How do you hold on to a surface that is greasy in one place and charged in the next? That is the chemical problem here. The target is a DinB-like domain-containing protein from bacteria, and the binder is a small protein of 63 residues.

The target's sequence: MVEQVQIDELKEKMALERGRLLSVLESLPETDADTPRKSGDWSAKQQMSHLCEMESAYRAWVERALAEDGASLDGVGGEPVAIPLERAHLHSASEHVAQMRRQRGETLAVIERMRPTDYDRTATSSVFGTLTVMQWLRSYYRHDRMHYDQVRGEEPTYNPRFQSGQEPDQRRPSAAG

The binder's starting sequence: MKLTKEDKDFIKRIAKKVKKSGNPEEYLKAKKELFYYLKKNHSGLSDKEIESQARMFLFAFFL

Folding the sequences together gives this model.
Amino acid sequence: MVEQVQIDELKEKMALERGRLLSVLESLPETDADTPRKSGDWSAKQQMSHLCEMESAYRAWVERALAEDGASLDGVGGEPVAIPLERAHLHSASEHVAQMRRQRGETLAVIERMRPTDYDRTATSSVFGTLTVMQWLRSYYRHDRMHYDQVRGEEPTYNPRFQSGQEPDQRRPSAAG
Amino acid sequence: MKLTKEDKDFIKRIAKKVKKSGNPEEYLKAKKELFYYLKKNHSGLSDKEIESQARMFLFAFFL
Repeated sequence: MVEQVQIDELKEKMALERGRLLSVLESLPETDADTPRKSGDWSAKQQMSHLCEMESAYRAWVERALAEDGASLDGVGGEPVAIPLERAHLHSASEHVAQMRRQRGETLAVIERMRPTDYDRTATSSVFGTLTVMQWLRSYYRHDRMHYDQVRGEEPTYNPRFQSGQEPDQRRPSAAG
Repeated sequence: MKLTKEDKDFIKRIAKKVKKSGNPEEYLKAKKELFYYLKKNHSGLSDKEIESQARMFLFAFFL
């Protein structure tokens, strides 16, 4: 059973990770936002488009579980993104940030409607298996941290794990461990 | 959606290629390949449902 302290921690981490990510993205010169750190890597604009695509999907998955406990997520998608990946460079960094802020506002509105027992609801995909809403939402802030690390050229803090029945985006072992 | 063994093998191959490369061009190519594969093999789904499912498969194995 999810405890209120766990809900509070989730919300705090979601705000912290999105806030520090947006701060870095908002401070980027336009040429830096257009330019991958290494050839063949994702530019910040491409990462922002991807983050919007994933936010839309994540929100739709949570909403499906809120409508039906134990629901299947297969074929479930969210709203079309305003700036798809293939057109990321046709838009300014500030346009991308505005879309990220708009979508996060919609996600937070969903979370504000949730009761504590809603975090124990499950949803199942043919790929991720069965996870609770709390587990899905934890991957949202861990994914933000991964992109914060990526934009800064740092080693990722979390290692994505998309295994059946496992919570995604586990913390990477320290270099000393 | 019910996946055949052939479906799973195709999806794994595409996802492994994207995970290995990690670049946006390979991601876009894989999404398009998955879309047309699913459209051909699961024709009872709408284009929107197929696109959503392709995205889910890539997300599970990439980033």

Look at the target's site first. Trp42, Tyr58, Trp61, Leu85 and Phe128 offer broad, mostly nonpolar surface. Among them sit acids: Glu53, Asp74, Glu79 and Glu86. Then there is a flexible-looking stretch, Asp74 to Gly77, with two glycines and little side chain to grip.

The starting binder meets this with its second and third helices and the loop before the second. Its Tyr27 packs on the target's Trp42 and Leu85, its Lys31 and Arg55 pair with Glu53, and its Met56 and Phe59 cover the greasy patch around Trp61. Each round changes the current lead, the best design so far. Bear in mind that every structure and every outcome here is computed by a prediction model, not measured, and real binding may differ.

Let us begin on the binder's third helix, at position 52, facing the glycine stretch. Does S52A favour binding or disfavour it?

Result: It favours it, by prediction, and S52A joins the current lead. Ser52 packs on the target's Gly75; Ala52 packs on Gly75 and also Val76. Alanine is small and nonpolar, which probably suits a neighbour like valine better than a hydroxyl does.

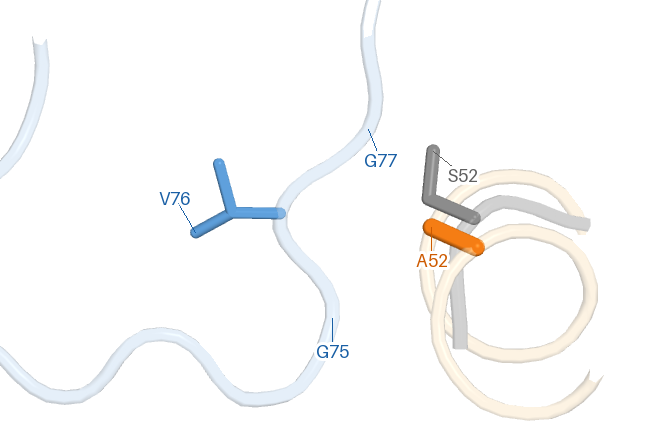
Close-up of S52A, with the old side chain in gray, the new one in orange and the target's Gly75, Val76 and Gly77 in blue. The close-ups each come from a single predicted structure, whose polar contacts are dashed; the text counts only contacts that most of the models share.

Now go to the binder's last residue, in the tail after helix 3. Before I put L63F on the order sheet, tell me: does it hurt binding to the target?

Result: No, it is predicted to be essentially neutral, and the lead stays as it was. Leu63 only grazes the target, near His50, Met54 and His143. Phe63 packs more fully, on His50, Met54, His143 and His147. More contact at a chain end need not mean a better design, perhaps because such an end is free to move.

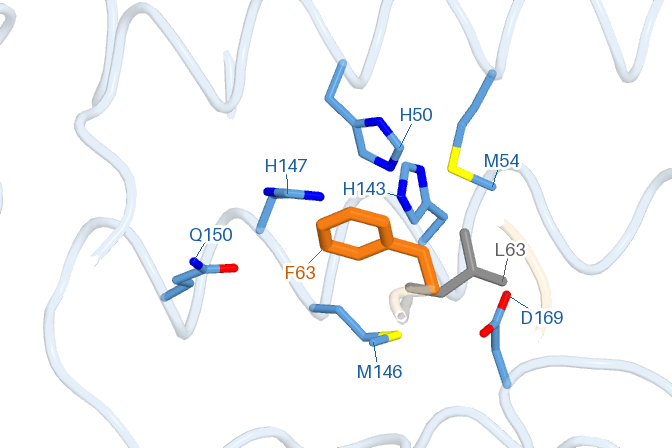
Close-up of L63F, with the target's His50, Met54, His143, Met146, His147, Gln150 and Asp169.

Next, the loop just before helix 2. Can you tell me, please, whether binding to the target gets worse or better with the N23T variant?

Result: Better, most likely, so the model's current lead now carries N23T beside S52A. Asn23 makes only slight contact with the target's Gly40 and Trp42, while Thr23 packs on Gly40. Threonine brings a methyl group as well as a hydroxyl, and that methyl plausibly helps against a bare glycine.

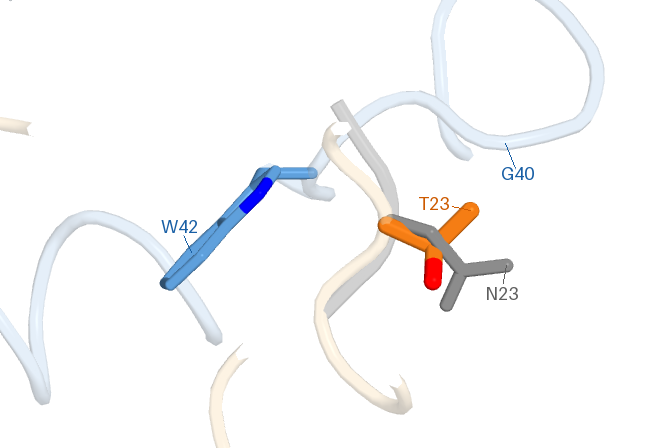
Close-up of N23T, with the target's Gly40 and Trp42.

Here is a round with four mutations at once: L28S on helix 2, with E49N, A52S and M56Y on helix 3. Does the set favour binding or disfavour it?

Result: It disfavours it, and by a large margin in the prediction; the lead stands. Leu28 packs on the target's Leu85 and Glu86; Ser28 keeps only Glu86, now with a hydrogen bond. Glu49 packs on Gly75, and Asn49 has no lasting contact. Ser52 bonds to the backbone of Gly77. Tyr56 gains hydrogen bonds to Asp74 and Ser125 but gives up Val127 and Phe128. Polar contacts are gained and greasy ones lost, which may be a poor trade, but the round cannot say which mutation does the damage.

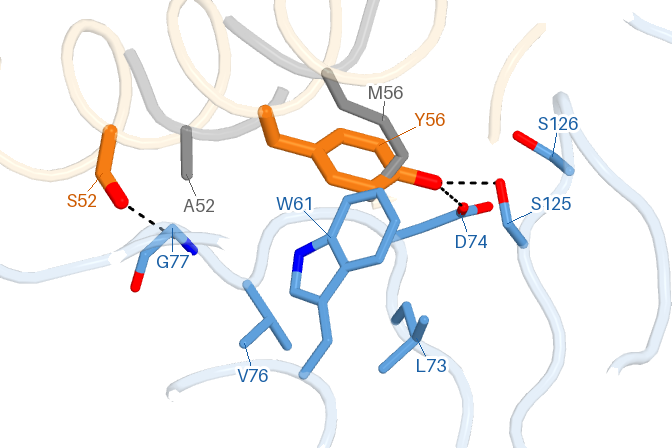
Close-up of M56Y and A52S, with the target's Trp61, Leu73, Asp74, Val76, Gly77, Ser125 and Ser126.

Back to the loop, where threonine now sits. Before I put T23L on the order sheet, tell me: does it hurt binding to the target?

Result: Yes, binding is predicted to suffer, and the lead keeps Thr23. Thr23 packs on Gly40; Leu23 finds no steady partner, and the whole binder shifts in the model. Gly22 swaps its backbone hydrogen bond from Trp42 to Gln46, and Pro24 leaves both of those residues for Glu86. Leucine is bulkier than threonine and has no polar group, so it probably fits this tight spot less well.

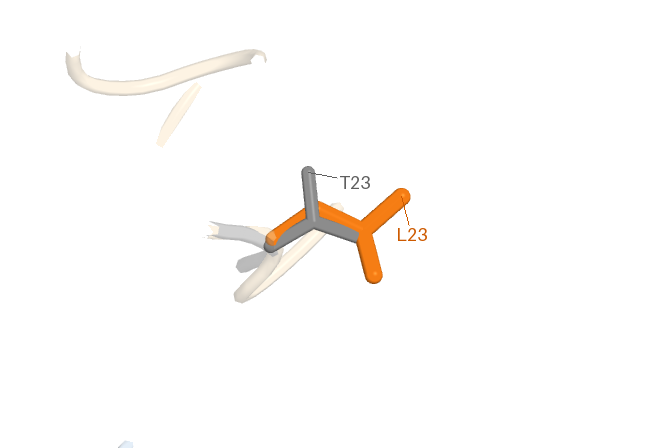
Close-up of T23L, with the old binder laid onto the new pose and no target residue close enough to be drawn.

Return to the tail. Can you tell me, please, whether binding to the target gets worse or better with the L63I variant?

Result: Most likely neither, so the lead is unchanged. In this lead Leu63 packs on the target's Pro160, and Ile63 packs on Met146 instead. One greasy side chain replaces another of the same size, and one greasy neighbour replaces another.

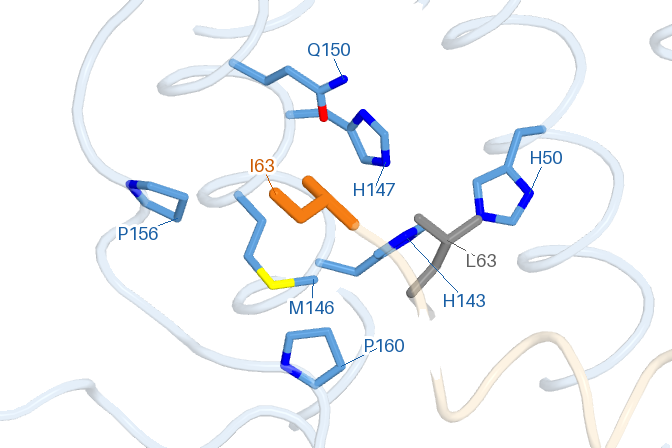
Close-up of L63I, with the target's His50, His143, Met146, His147, Gln150, Pro156 and Pro160.

The lead has gained N23T since phenylalanine was last tried at the tail, so the question is worth asking again. Does L63F favour binding or disfavour it?

Result: Neither, it seems; the predicted outcome is level and the lead stays. Leu63 packs on Pro160, while Phe63 turns to Phe162. The partner differs from the one seen in the earlier round, which again suggests a loosely held end.

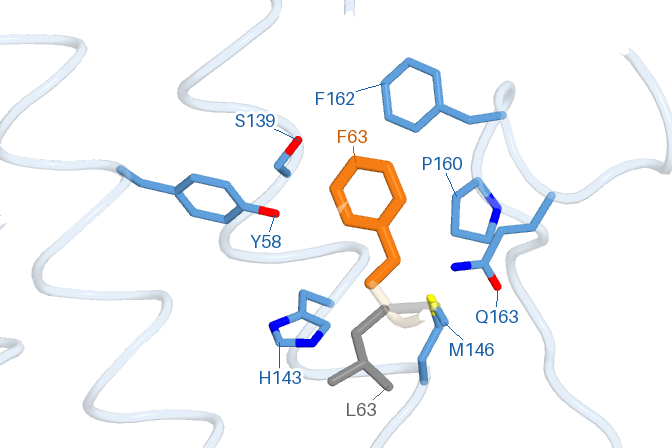
Close-up of L63F on the newer lead, with the target's Tyr58, Ser139, His143, Met146, Pro160, Phe162 and Gln163.

Now the middle of helix 3, where Met56 lies over the greasy patch. Before I put M56S on the order sheet, tell me: does it hurt binding to the target?

Result: Yes, binding is expected to suffer, and the lead keeps its methionine. Met56 packs on the target's Trp61, Leu73, Ser125, Val127 and Phe128. Ser56 only brushes four of these and misses Leu73, and the binder's Leu3 also lets go of Ser126. Serine is probably just too short to cover this surface.

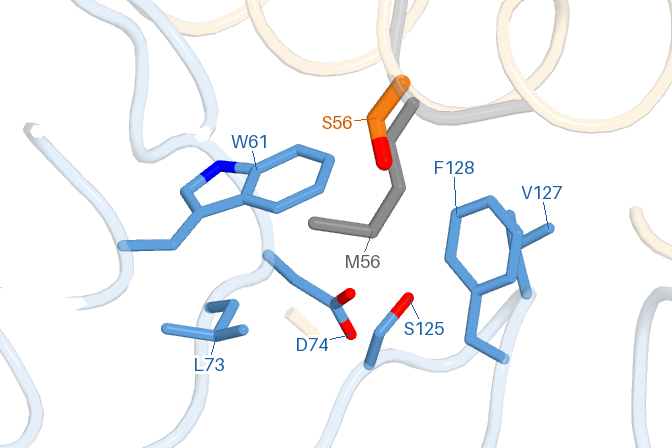
Close-up of M56S, with the target's Trp61, Leu73, Asp74, Ser125, Val127 and Phe128.

One helical turn earlier is Gln53, beside an acid. Can you tell me, please, whether binding to the target gets worse or better with the Q53R variant?

Result: Most likely neither, and the lead holds. Gln53 packs on the target's Asp74 and hydrogen-bonds to the backbone of Gly75. Arg53 packs on both residues but loses that bond, and the binder's Met1 also drops its contacts with Asp74. Arginine's positive charge near an aspartate may make up for the losses, though the model shows no salt bridge.

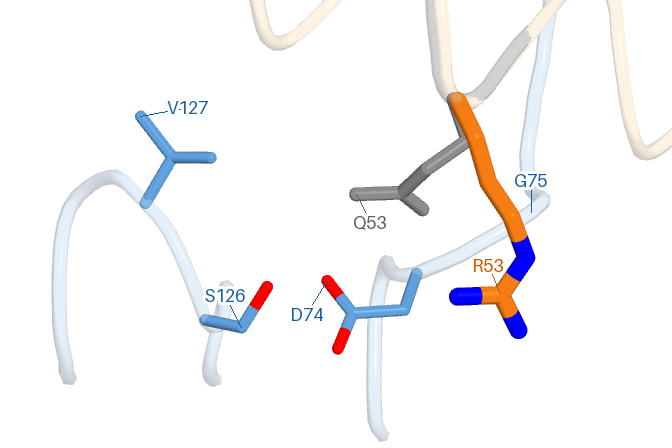
Close-up of Q53R, with the target's Asp74, Gly75, Ser126 and Val127.

Another set of four, all on helix 3 and the tail: E49D, Q53M, F62W and L63E. Does the set favour binding or disfavour it?

Result: It disfavours it, according to the prediction, so the lead remains. Asp49 barely reaches the target's Gly75, where Glu49 packs. Met53 still packs on Asp74 and Gly75 but cannot replace glutamine's hydrogen bond. Trp62 gains packing on Trp42, Glu63 stays on Pro160, and Lys48 picks up a salt bridge with Glu79. The gains do not carry the day, and the contacts do not show which mutation costs most.

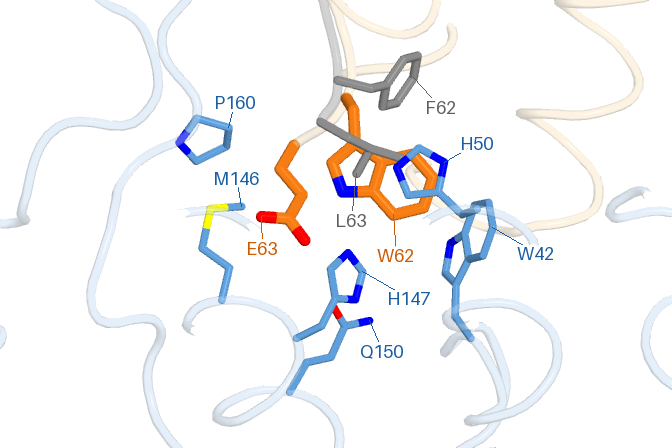
Close-up of L63E and F62W, with the old binder laid onto the new pose and the target's Trp42, His50, Met146, His147, Gln150 and Pro160.

The tail once more, with a ring that carries a hydroxyl. Before I put L63Y on the order sheet, tell me: does it hurt binding to the target?

Result: No, it's essentially neutral in the prediction, and the lead is kept. Leu63 packs on Pro160 alone; Tyr63 packs on Pro160, His143 and Met146. As with phenylalanine, extra ring contact at this end seems to buy nothing.

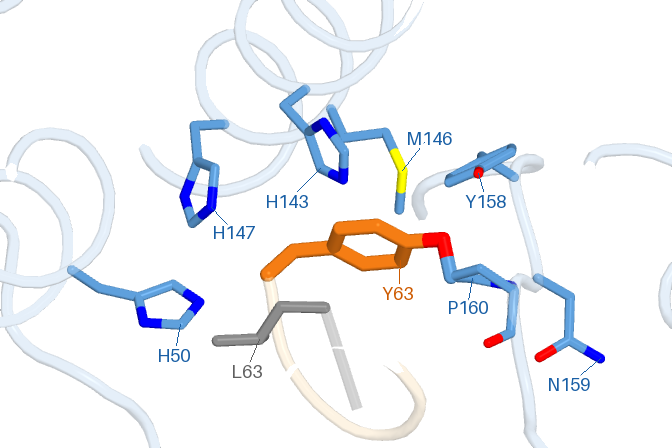
Close-up of L63Y, with the target's His50, His143, Met146, His147, Tyr158, Asn159 and Pro160.

Next door, at the end of helix 3, take away a whole side chain. Can you tell me, please, whether binding to the target gets worse or better with the F62G variant?

Result: Most likely neither, so the lead stays put. Phe62 only skims the target's Pro160, and so does Gly62. Nearby, Phe59 leaves His50, Glu53 and Ala57 and packs on Tyr58 and Phe128. A side chain that touches so little probably has little to lose.

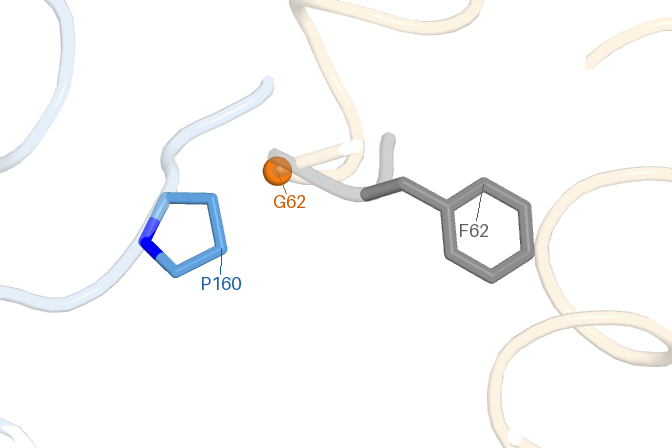
Close-up of F62G, with the target's Pro160.

Now helix 2, and the tyrosine that sits against Trp42 and Leu85. Does Y27L favour binding or disfavour it?

Result: It disfavours it, and the predicted drop is large; the lead keeps Tyr27. Yet Leu27 still packs on both Trp42 and Leu85. Met1 loses Asp74, but it does so in the neutral Q53R round too, and Ala52 loses Gly75. The contacts alone do not explain so big a fall. Leucine lacks tyrosine's aromatic ring and hydroxyl, and that may be what counts.

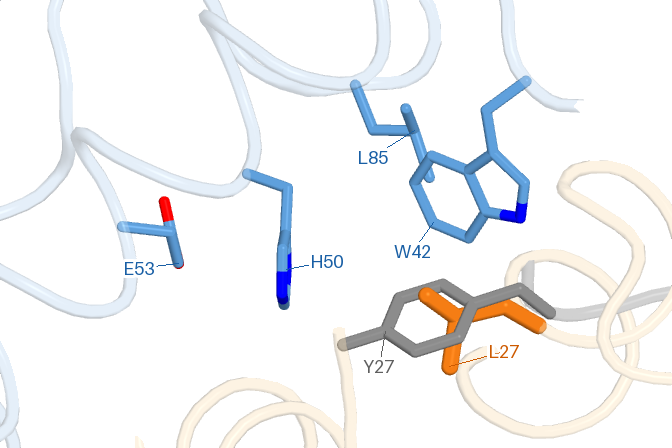
Close-up of Y27L, with the target's Trp42, His50, Glu53 and Leu85.

Four again, and spread out: T23N in the loop, L28F on helix 2, F59M on helix 3 and L63V at the tail. Before I put this set on the order sheet, tell me: does it hurt binding to the target?

Result: Yes, binding is predicted to suffer badly, and the lead survives. Asn23 loses its hold on Gly40. Phe28 keeps Glu86 but not Leu85. Phe59 packs on His50, Glu53, Met54, Ala57 and Trp61, whereas Met59 keeps only His50 and Met54. Val63 moves from Pro160 to Met146, and Lys31 loses its salt bridge with Glu53. Losing an aromatic ring at 59 may matter in so greasy a patch, but the blame cannot be divided.

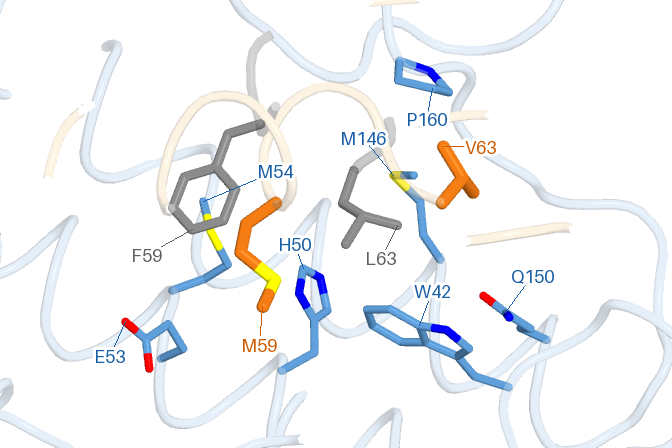
Close-up of F59M and L63V, with the target's Trp42, His50, Glu53, Met54, Met146, Gln150 and Pro160.

One more foursome: K31R on helix 2, with R55Q, M56Q and A60G on helix 3. Can you tell me, please, whether binding to the target gets worse or better with this variant?

Result: Better, most likely, and all four mutations enter the model's current lead. Arg31 keeps the salt bridge with the target's Glu53. Gln55 gives up its own bridge to Glu53 but still packs there. Gln56 holds Trp61, loses other greasy contacts, and gains hydrogen bonds to Ser125 and to the backbones of Leu73 and Val76. Gly60 loses Ala60's packing on Phe128 and Phe162, while Phe59 now packs on Phe128. Glutamine is long as well as polar, so it may reach where serine cannot; still, the credit belongs to the set.

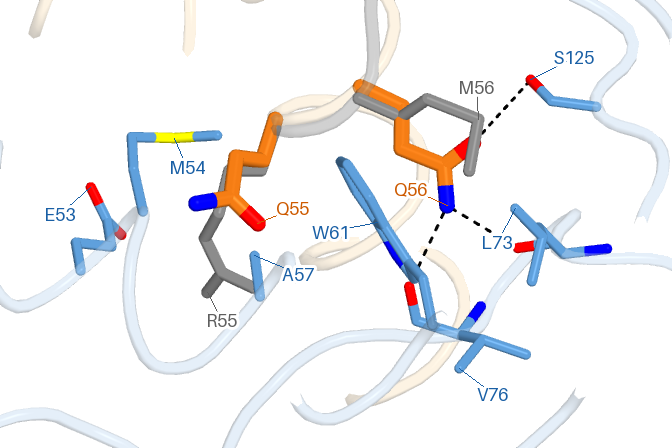
Close-up of M56Q and R55Q, with the target's Glu53, Met54, Ala57, Trp61, Leu73, Val76 and Ser125.

With the lead changed, the tail deserves another look. Does L63F favour binding or disfavour it?

Result: Neither, it seems, in this prediction, and the lead is untouched. Leu63 now has no lasting contact, and Phe63 packs on Pro160. A new contact at this end once again makes no visible difference.

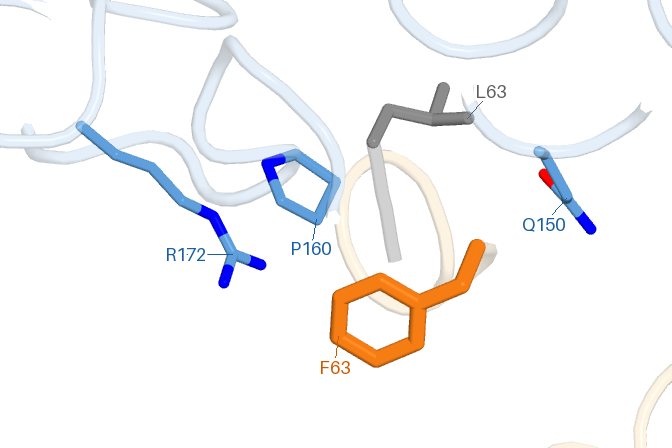
Close-up of L63F on the latest lead, with the old binder laid onto the new pose and the target's Gln150, Pro160 and Arg172.

And its neighbour, on the same lead. Before I put F62G on the order sheet, tell me: does it hurt binding to the target?

Result: No, it's essentially neutral by prediction, and the lead stands. Phe62 makes only slight contact with Pro160; Gly62 makes equally slight contact with Pro160 and Phe162. Little is touched before, and little after.

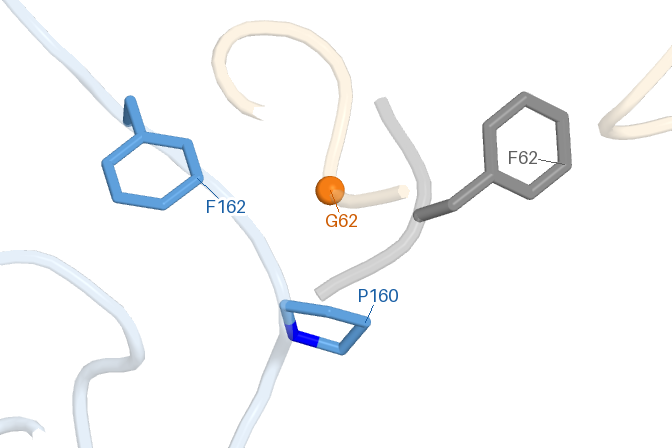
Close-up of F62G on the latest lead, with the target's Pro160 and Phe162.

So the best design overall is the lead that carries S52A, N23T, K31R, R55Q, M56Q and A60G. It is predicted to be far better than the starting design, and the model is confident of its interface.

The final sequence: MKLTKEDKDFIKRIAKKVKKSGTPEEYLKARKELFYYLKKNHSGLSDKEIEAQAQQFLFGFFL

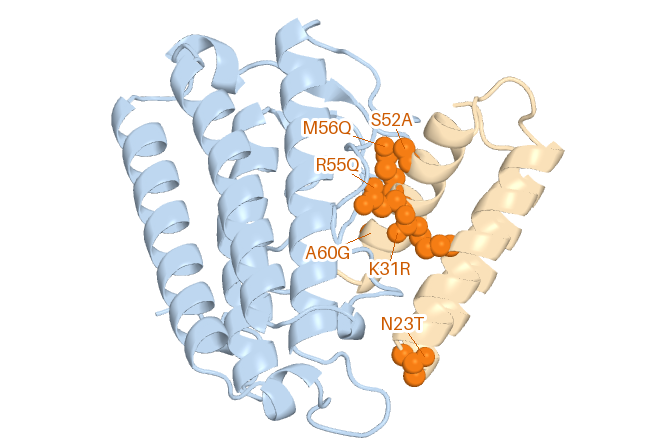
The whole final complex, with the target in pale blue, the binder in pale orange and the side chains that differ from the start as orange spheres.

What, then, does this target want from a binder? The predictions favour an aromatic at position 27, against the target's Trp42 and Leu85: leucine there is costly even on its own. They favour a small side chain with some polarity at 23, beside Gly40, where threonine does better than asparagine or leucine. At 52, by Gly75 and Val76, they favour alanine over serine.

Position 56 needs length. Serine alone is too little, while methionine serves well and glutamine sits in the winning set, with hydrogen bonds around Leu73, Val76 and Ser125. A positive charge at 31 looks useful for Glu53, and lysine and arginine both supply it; a second one at 55 seems dispensable, since glutamine there is part of the same winning set.

Other lessons are softer. Leu28, Glu49 and Phe59 change only in sets that lose, so keeping them is prudent rather than proven. Position 53 accepts glutamine or arginine. Positions 62 and 63 tolerate every mutation tried there alone, so effort is better spent elsewhere. Above all, the predictions advise against trading away well-placed greasy contact for a few polar ones, unless the new side chain is long enough to keep some of both.